Nanobody recognition of a Hymenobacter four-helix bundle protein

The target is a four-helix bundle protein from Hymenobacter, possibly one domain of a longer chain.

Target sequence: MHDYRELRVWQDAINLAVEVYQLTSLFPSSEKFNLVSQMNRAAVLVGSNIGEGAGRASNAEFTQFLHYASGSCTELITQIVIAERLGFASKEGAETVSARVQSVHRQIISLIQTLRKG

The site considered here comprises helical surface and an adjoining loop, with a mixture of aliphatic, polar and charged side chains. The binder is a nanobody with three variable loops, CDR1 to CDR3.

Starting sequence: EVQLVESGGGLVQTGGSLRLSCTASGSISFKNSAGWYRQVPGTQYELVAGIILGGLLQYEDSVKGRFTISRDNAKNTLYLQMNSLKPEDTGMYYCAGASSSTYELSWGQGTQVTVSS

The predicted pose of the binder on its target:
């Protein structure tokens, strides 16, 4: 079992969540309980699922939670595209945060592959 | 309590310049998220310029190249340098900063900018 707090992917997922909160902070207040809430939740779930999976006894359980984290990454990417199309996020802000999500997503997939080799 | 104080608005001719300032106090700062919003009467508020993600600058398309957002964290002050002003830039301008504990934006009372032909 790994100390999940030492995993690069977990650390990057925490940073991603903070960046998503900063991105959504400039959205219209009318979206506080709509798109803002949905995006912030998806961002938090990326790191939460990594941490929960790392606390499980088996690589198979860890892998299952990494798949959940992967799903939250794709959900978040979709929401960022929506936010840009609605004019809530600038193109530059959307691109920056999307690149961070994709980086974390690639790390999750790499970790899944590593766990399957063992 | 007064937490955000804007200044620097006024009447200016087309092509002119203005510099808006906004000083924050209490728990409000511009370190994480900061922005200038504007409203033409009868319309929605729109983000004119913002700072996020530790320094990424964002601009509405119509102001790119003409407006510059900046901050001085030591003075807890946010600025908007507005050059090459056009009549369509007329509106009430509000600064916004974030509480350190909630990430929610707080807004000032606004300063009027009027650009005449």
């Amino acid at each position: 079992m790994h100390d999940y707090r030492e995993l690069r992917v977990w650390q990057d997922a925490i940073n991603l969540a903070v960046e998503v909160y900063q991105l959504t902070s400039l959205f219209p207040s009318s979206e506080k309980f709509n798109l803002v809430s949905q995006m912030n939740r998806a961002a938090v779930l990326v790191g939460s699922n990594i941490g929960e999976g790392a606390g499980r006894a088996s690589n198979a359980e860890f892998t299952q939670f990494l798949h959940y984290a992967s799903g939250s990454c794709t959900e978040l990417i979709t929401q960022i595209v929506i936010a840009e199309r609605l004019g809530f996020a600038s193109k530059e802000g959307a691109e920056t945060v999307s690149a961070r999500v994709q980086s974390v997503h690639r790390q999750i997939i790499s970790l899944i592959q590593t766990l399957r080799k063992g | 309590e007064v937490q955000l104080v804007e200044s620097g608005g006024g009447l200016v001719q087309t092509g002119g310049s203005l510099r808006l300032s906004c000083t924050a106090s209490g728990s409000i700062s511009f370190k994480n998220s900061a922005g200038w919003y504007r409203q033409v009467p009868g319309t929605q508020y729109e983000l004119v310029a913002g700072i996020i993600l530790g320094g990424l600058l964002q601009y509405e398309d119509s102001v790119k190249g003409r407006f510059t957002i900046s901050r001085d964290n030591a003075k807890n002050t946010l600025y908007l340098q507005m050059n090459s002003l056009k009549p369509e830039d007329t509106g009430m301008y509000y600064c916004a900063g974030a509480s350190s504990s909630t990430y929610e934006l707080s807004w000032g009372q606004g300063t009027q900018v009027t650009v005449s032909s």

Residues are numbered sequentially along each chain, not by an antibody scheme. All structures and outcomes are computed, so statements about binding describe predicted interface quality, untested by experiment. Each step is made on the best design so far, called the current lead, and compared with it.

1. Changing binder leucine 53 to glycine, in CDR2, gives a predicted loss. The substitution removes a hydrophobic side chain and frees the backbone, but neither version is placed reliably on the target, so contacts cannot explain the result.

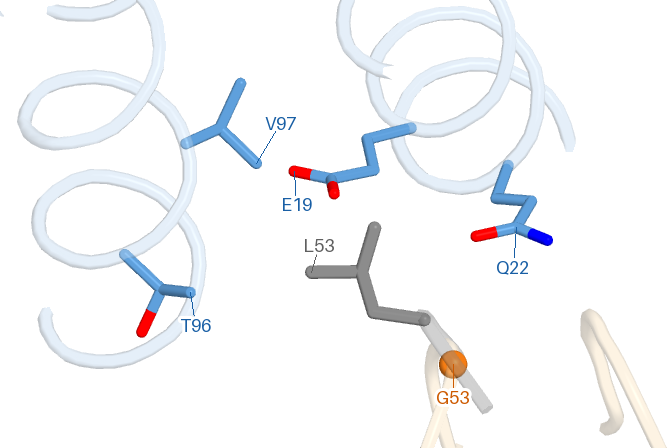
Leucine 53 to glycine, with the old side chain in gray, the new residue in orange, and target Glu19, Gln22, Thr96 and Val97 in blue. Here and below, any dashes link polar atoms that lie close in one sampled model; the text follows the consensus of the predictions, so the two can differ.

2. Leucine 53 to phenylalanine is combined with leucine 105 to glutamate in the binder's CDR3, and predicted affinity falls. An aromatic ring and a negative charge arrive together, and with the binding geometry uncertain, neither can be singled out.

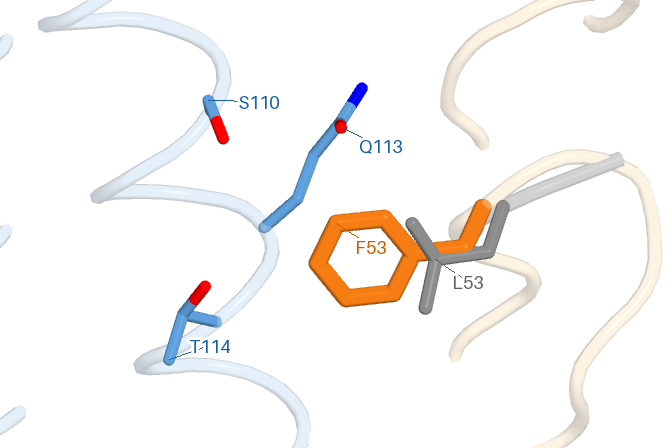
Leucine 53 to phenylalanine near target Ser110, Gln113 and Thr114, with the old binder overlaid on the new pose.

3. With binder serine 33 to arginine, in CDR1, predicted binding is weaker. A small hydroxyl side chain becomes a long, positively charged one, and no dependable interface emerges.

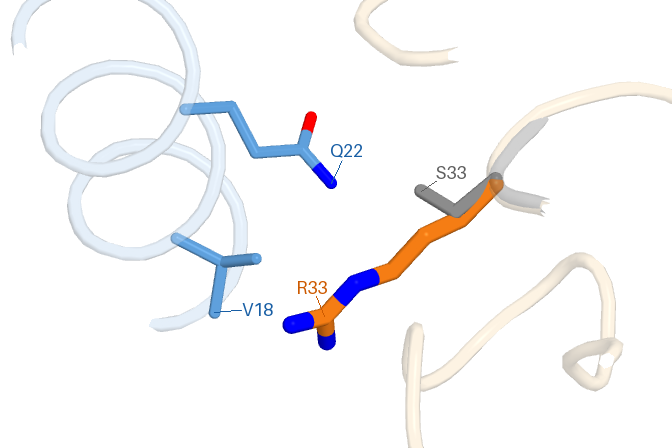
Serine 33 to arginine near target Val18 and Gln22, with the old binder overlaid on the new pose.

4. Two CDR2 substitutions, isoleucine 52 to leucine and leucine 53 to arginine, together lower predicted affinity. One moves a branch point and the other adds charge; the complex is too uncertain to show which matters.

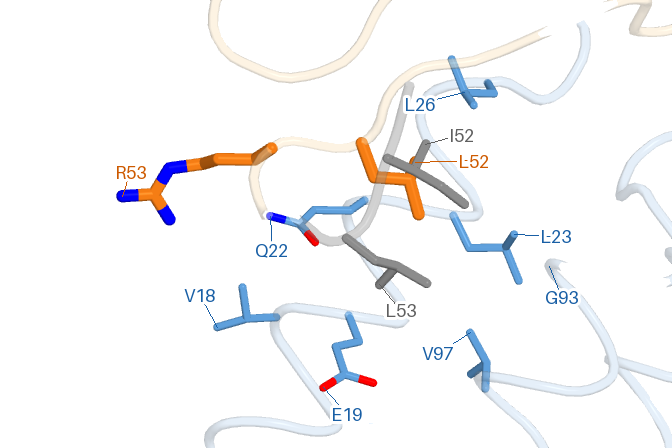
Isoleucine 52 to leucine and leucine 53 to arginine, with target residues including Glu19, Gln22, Leu23 and Leu26.

5. Binder serine 33 to glutamine reduces predicted binding. There are no trustworthy contacts to compare, but since neutral glutamine loses ground as arginine does, length may be a shared liability.

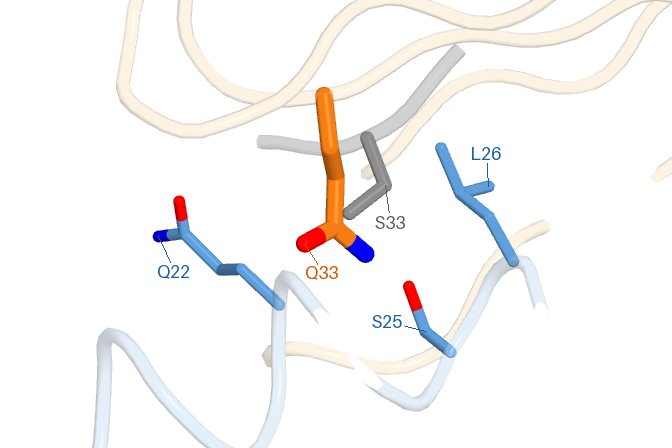
Serine 33 to glutamine, with target Gln22, Ser25 and Leu26.

6. Pairing serine 33 to threonine with leucine 53 to tyrosine brings a predicted loss. Both binder side chains grow, but their effects cannot be separated and the docking remains unsettled.

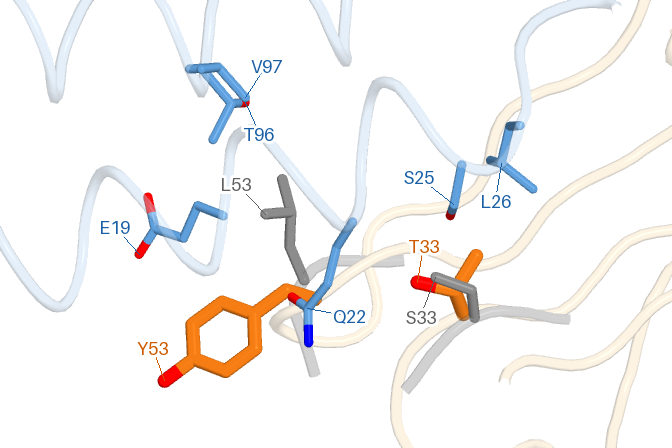
Serine 33 to threonine and leucine 53 to tyrosine, with target residues including Glu19, Gln22, Leu26 and Thr96.

7. For glutamine 58 to asparagine, in CDR2, predicted affinity is lower. The amide is kept on a shorter arm, with no reliable contacts to account for the difference. The starting design is still the current lead.

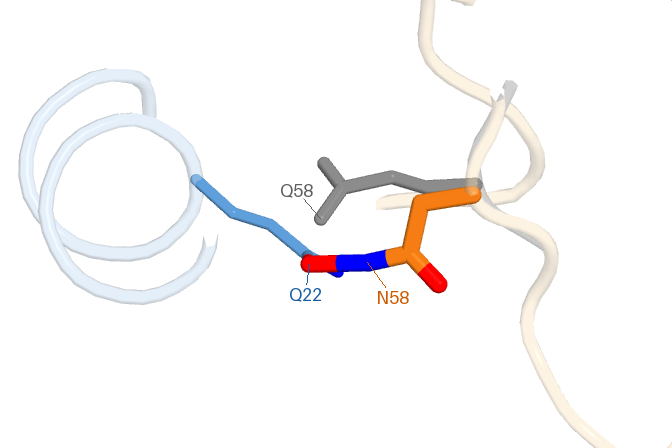
Glutamine 58 to asparagine near target Gln22, with the old binder overlaid on the new pose.

8. Pairing serine 33 to alanine with leucine 53 to glycine brings a predicted gain. The nanobody now takes a well-defined position: its Ala33 rests against target Gln22 and Leu26, and the backbone of its Gly53 hydrogen-bonds to Gln22. Two small residues plausibly let the loops approach the helix closely. Gly53 alone is unfavorable in step 1, so alanine makes a difference beside it, although alanine alone is untested. Both substitutions are carried forward.

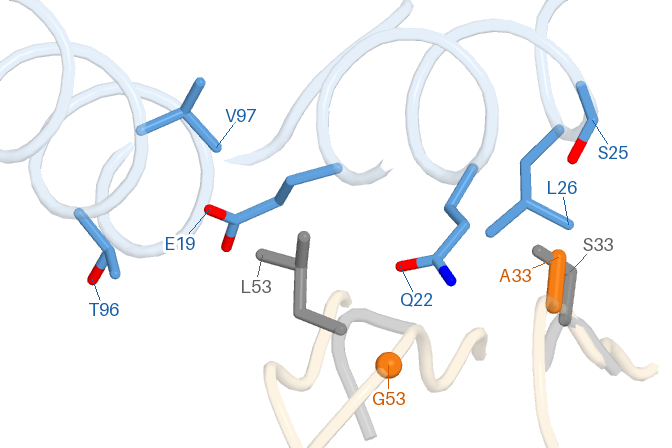
Serine 33 to alanine and leucine 53 to glycine, with target residues including Glu19, Gln22, Ser25 and Leu26.

9. On changing binder glycine 53 to threonine, predicted affinity falls sharply. The backbone hydrogen bond to target Gln22 gives way to an uncertain arrangement. A branched side chain may crowd the helix or disfavor a loop shape open to glycine, and Gly53 stays.

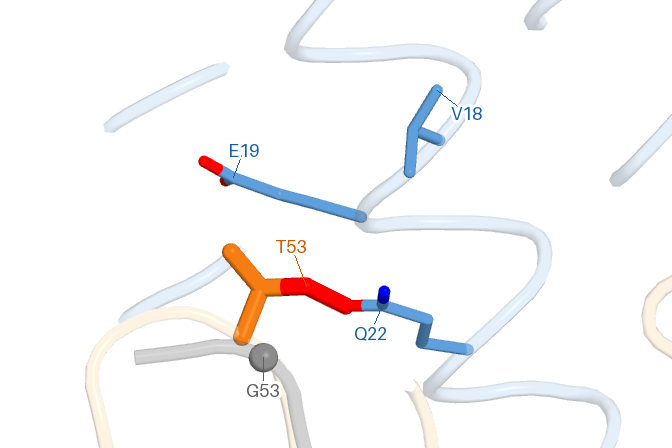
Glycine 53 to threonine, with target Val18, Glu19 and Gln22.

10. With alanine 98 to threonine, in CDR3, predicted binding is improved. Ala98 has no persistent contact with the target, whereas Thr98 just grazes target Ser25. So light a contact hardly explains the gain, and an effect on CDR3 shape is only a possibility. Thr98 joins the current lead.

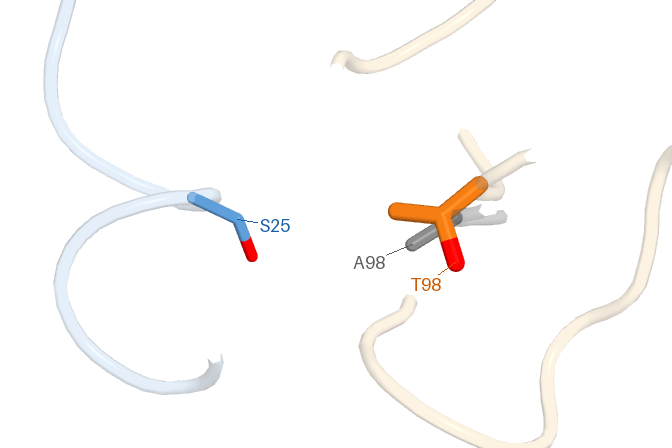
Alanine 98 to threonine, with target Ser25.

11. Binder glycine 53 to threonine, now in the presence of Thr98, gives a large predicted loss. Gly53 only brushes target Gln22 in this lead, yet replacing it again unsettles the complex. This suggests that glycine's size or flexibility matters beyond any single bond.

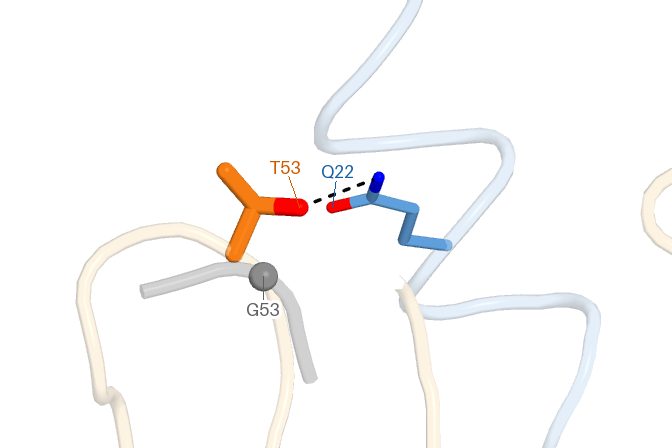
Glycine 53 to threonine, with target Gln22.

12. Leucine 56 to aspartate, in CDR2, makes predicted binding much weaker. Leu56 lies against target Gly93 and Thr96, while the variant has no reliable placement. A helical glycine leaves a shallow hollow suited to an aliphatic side chain, and burying a carboxylate there would probably be costly.

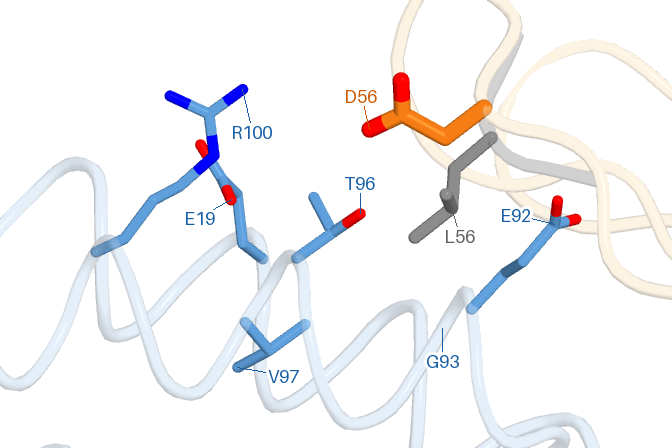
Leucine 56 to aspartate, with target residues including Glu92, Gly93, Thr96 and Arg100.

13. After binder leucine 56 to tyrosine, predicted affinity is far lower. No defined interface replaces the fit against target Gly93 and Thr96. The rigid ring, its hydroxyl or both may be hard to accommodate.

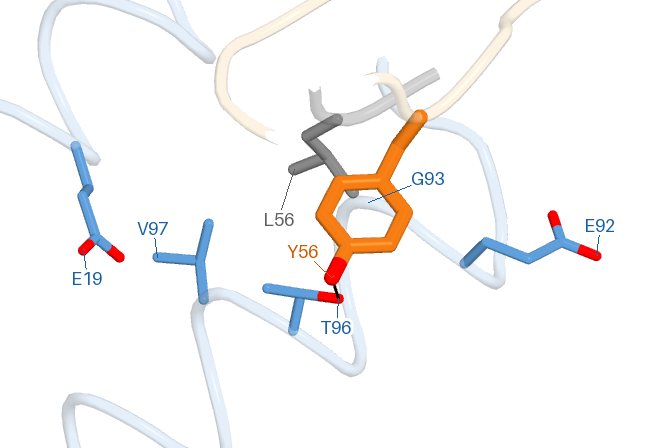
Leucine 56 to tyrosine, with target Glu19, Glu92, Gly93, Thr96 and Val97.

14. Glycine 35 to arginine in CDR1, together with glycine 53 to lysine in CDR2, greatly reduces predicted binding. The glycines make glancing contact with target Leu26 and Gln22, respectively, and the variant cannot be positioned with confidence. Long cationic side chains may lack room, though either substitution could be responsible.

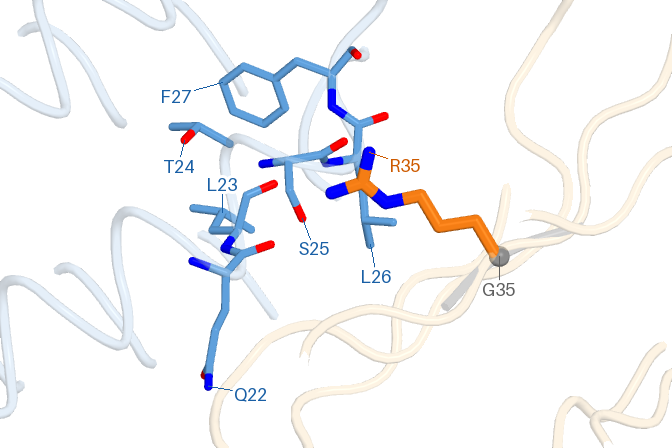
Glycine 35 to arginine near target Gln22 through Phe27, with the variant overlaid on the earlier design's pose.

15. Glycine 50 to asparagine in CDR2 accompanies tyrosine 103 to histidine in CDR3, and predicted affinity falls steeply. In the current lead, Gly50 skims target Leu26 and Tyr103 leans on target Tyr21 and Gln22; the variant's contacts are uncertain. Crowding at the first position or a smaller ring at the second could underlie the loss.

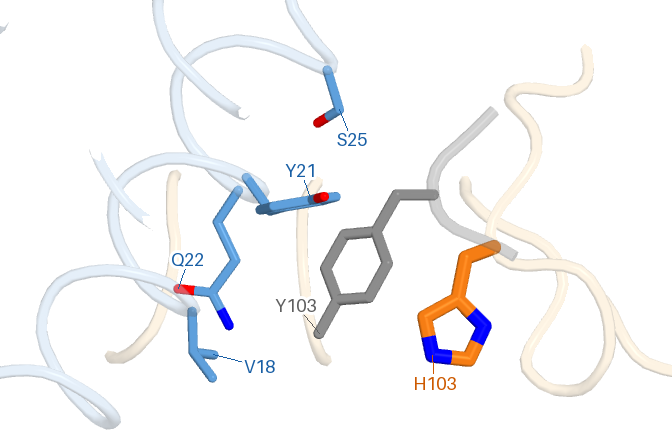
Tyrosine 103 to histidine near target Val18, Tyr21, Gln22 and Ser25, with the variant overlaid on the earlier design's pose.

16. Binder leucine 56 to phenylalanine produces a large predicted loss. Packing against target Gly93 and Thr96 again gives way to an ill-defined complex. Phenylalanine is hydrophobic and lacks tyrosine's hydroxyl, so leucine's size and shape appear to count as well as its nonpolar character.

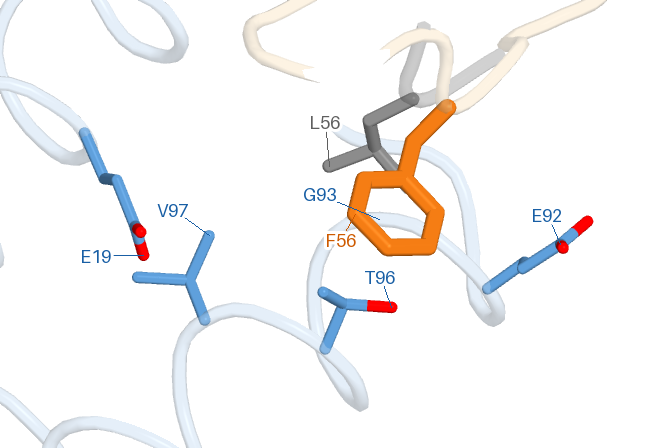
Leucine 56 to phenylalanine, with target Glu19, Glu92, Gly93, Thr96 and Val97.

17. With binder tyrosine 103 to asparagine, predicted binding is far weaker. The ring that covers target Tyr21 and Gln22 is gone, and the nanobody no longer docks convincingly. A short amide probably cannot supply the same broad packing surface. The current lead remains that of step 10.

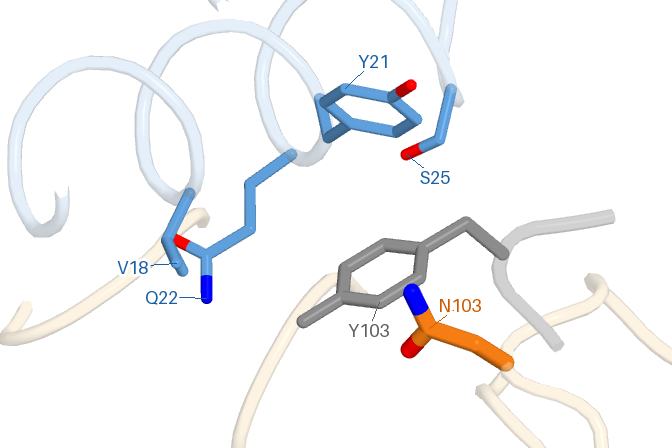
Tyrosine 103 to asparagine, with target Val18, Tyr21, Gln22 and Ser25.

18. With glycine 54 to serine, in CDR2, predicted affinity rises sharply. Gly54 has no lasting target contact, whereas Ser54 packs against target Glu19 and hydrogen-bonds to it. A small hydroxyl donor suits a carboxylate, and the new interaction apparently outweighs the loss of packing between binder Ile52 and target Leu26. Ser54 is kept.

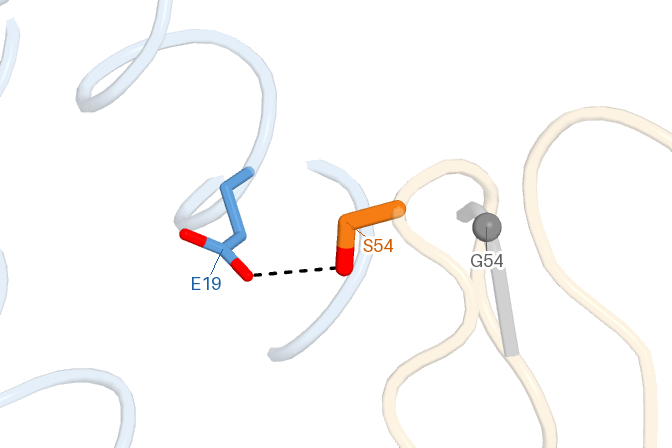
Glycine 54 to serine, with target Glu19.

The best design overall is that of step 18, with much higher predicted affinity than the start and a confidently modelled interface. It carries serine 33 to alanine, leucine 53 to glycine, glycine 54 to serine and alanine 98 to threonine.

Final sequence: EVQLVESGGGLVQTGGSLRLSCTASGSISFKNAAGWYRQVPGTQYELVAGIIGSGLLQYEDSVKGRFTISRDNAKNTLYLQMNSLKPEDTGMYYCAGTSSSTYELSWGQGTQVTVSS

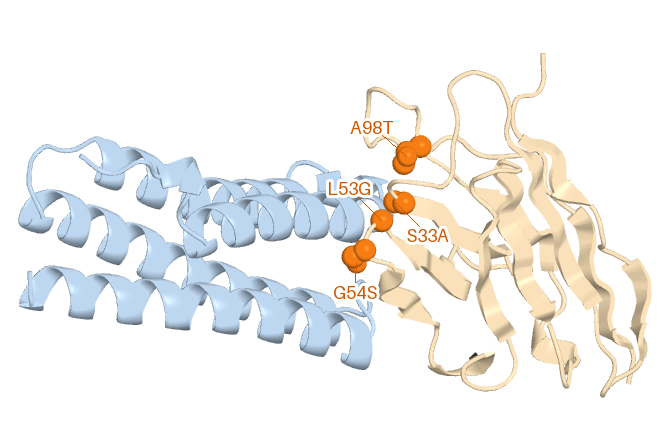
The whole final complex, with the target in pale blue, the binder in pale orange and the side chains that differ from the start as orange spheres.

In the final model, much of the interface follows the target helix from Glu19 to Leu26. Target Leu26 meets binder Ala33 and framework Leu47, and its backbone hydrogen-bonds to framework Tyr37. Binder Ile52 covers target Gln22 and Leu23, while binder Gln58 lies against target Leu23 and Ala89 and hydrogen-bonds to the backbone of Ser90. Salt bridges join binder Lys64 to target Glu92 and binder Glu104 to target Lys32, although no step tests them.

The predictions favor a binder with small residues facing this helix: alanine at 33 together with glycine at 53, whose backbone bonds to target Gln22, and serine at 54 to engage target Glu19. They also favor aliphatic leucine at 56 against target Gly93 and Thr96, aromatic tyrosine at 103 across target Tyr21, Gln22 and Ser25, and, for less evident reasons, threonine at 98. They disfavor long side chains at binder position 33, threonine at 53, aspartate or aromatic rings at 56, and a short amide at 103. Added bulk at 35 and 50 is also suspect, though the evidence comes only from paired substitutions.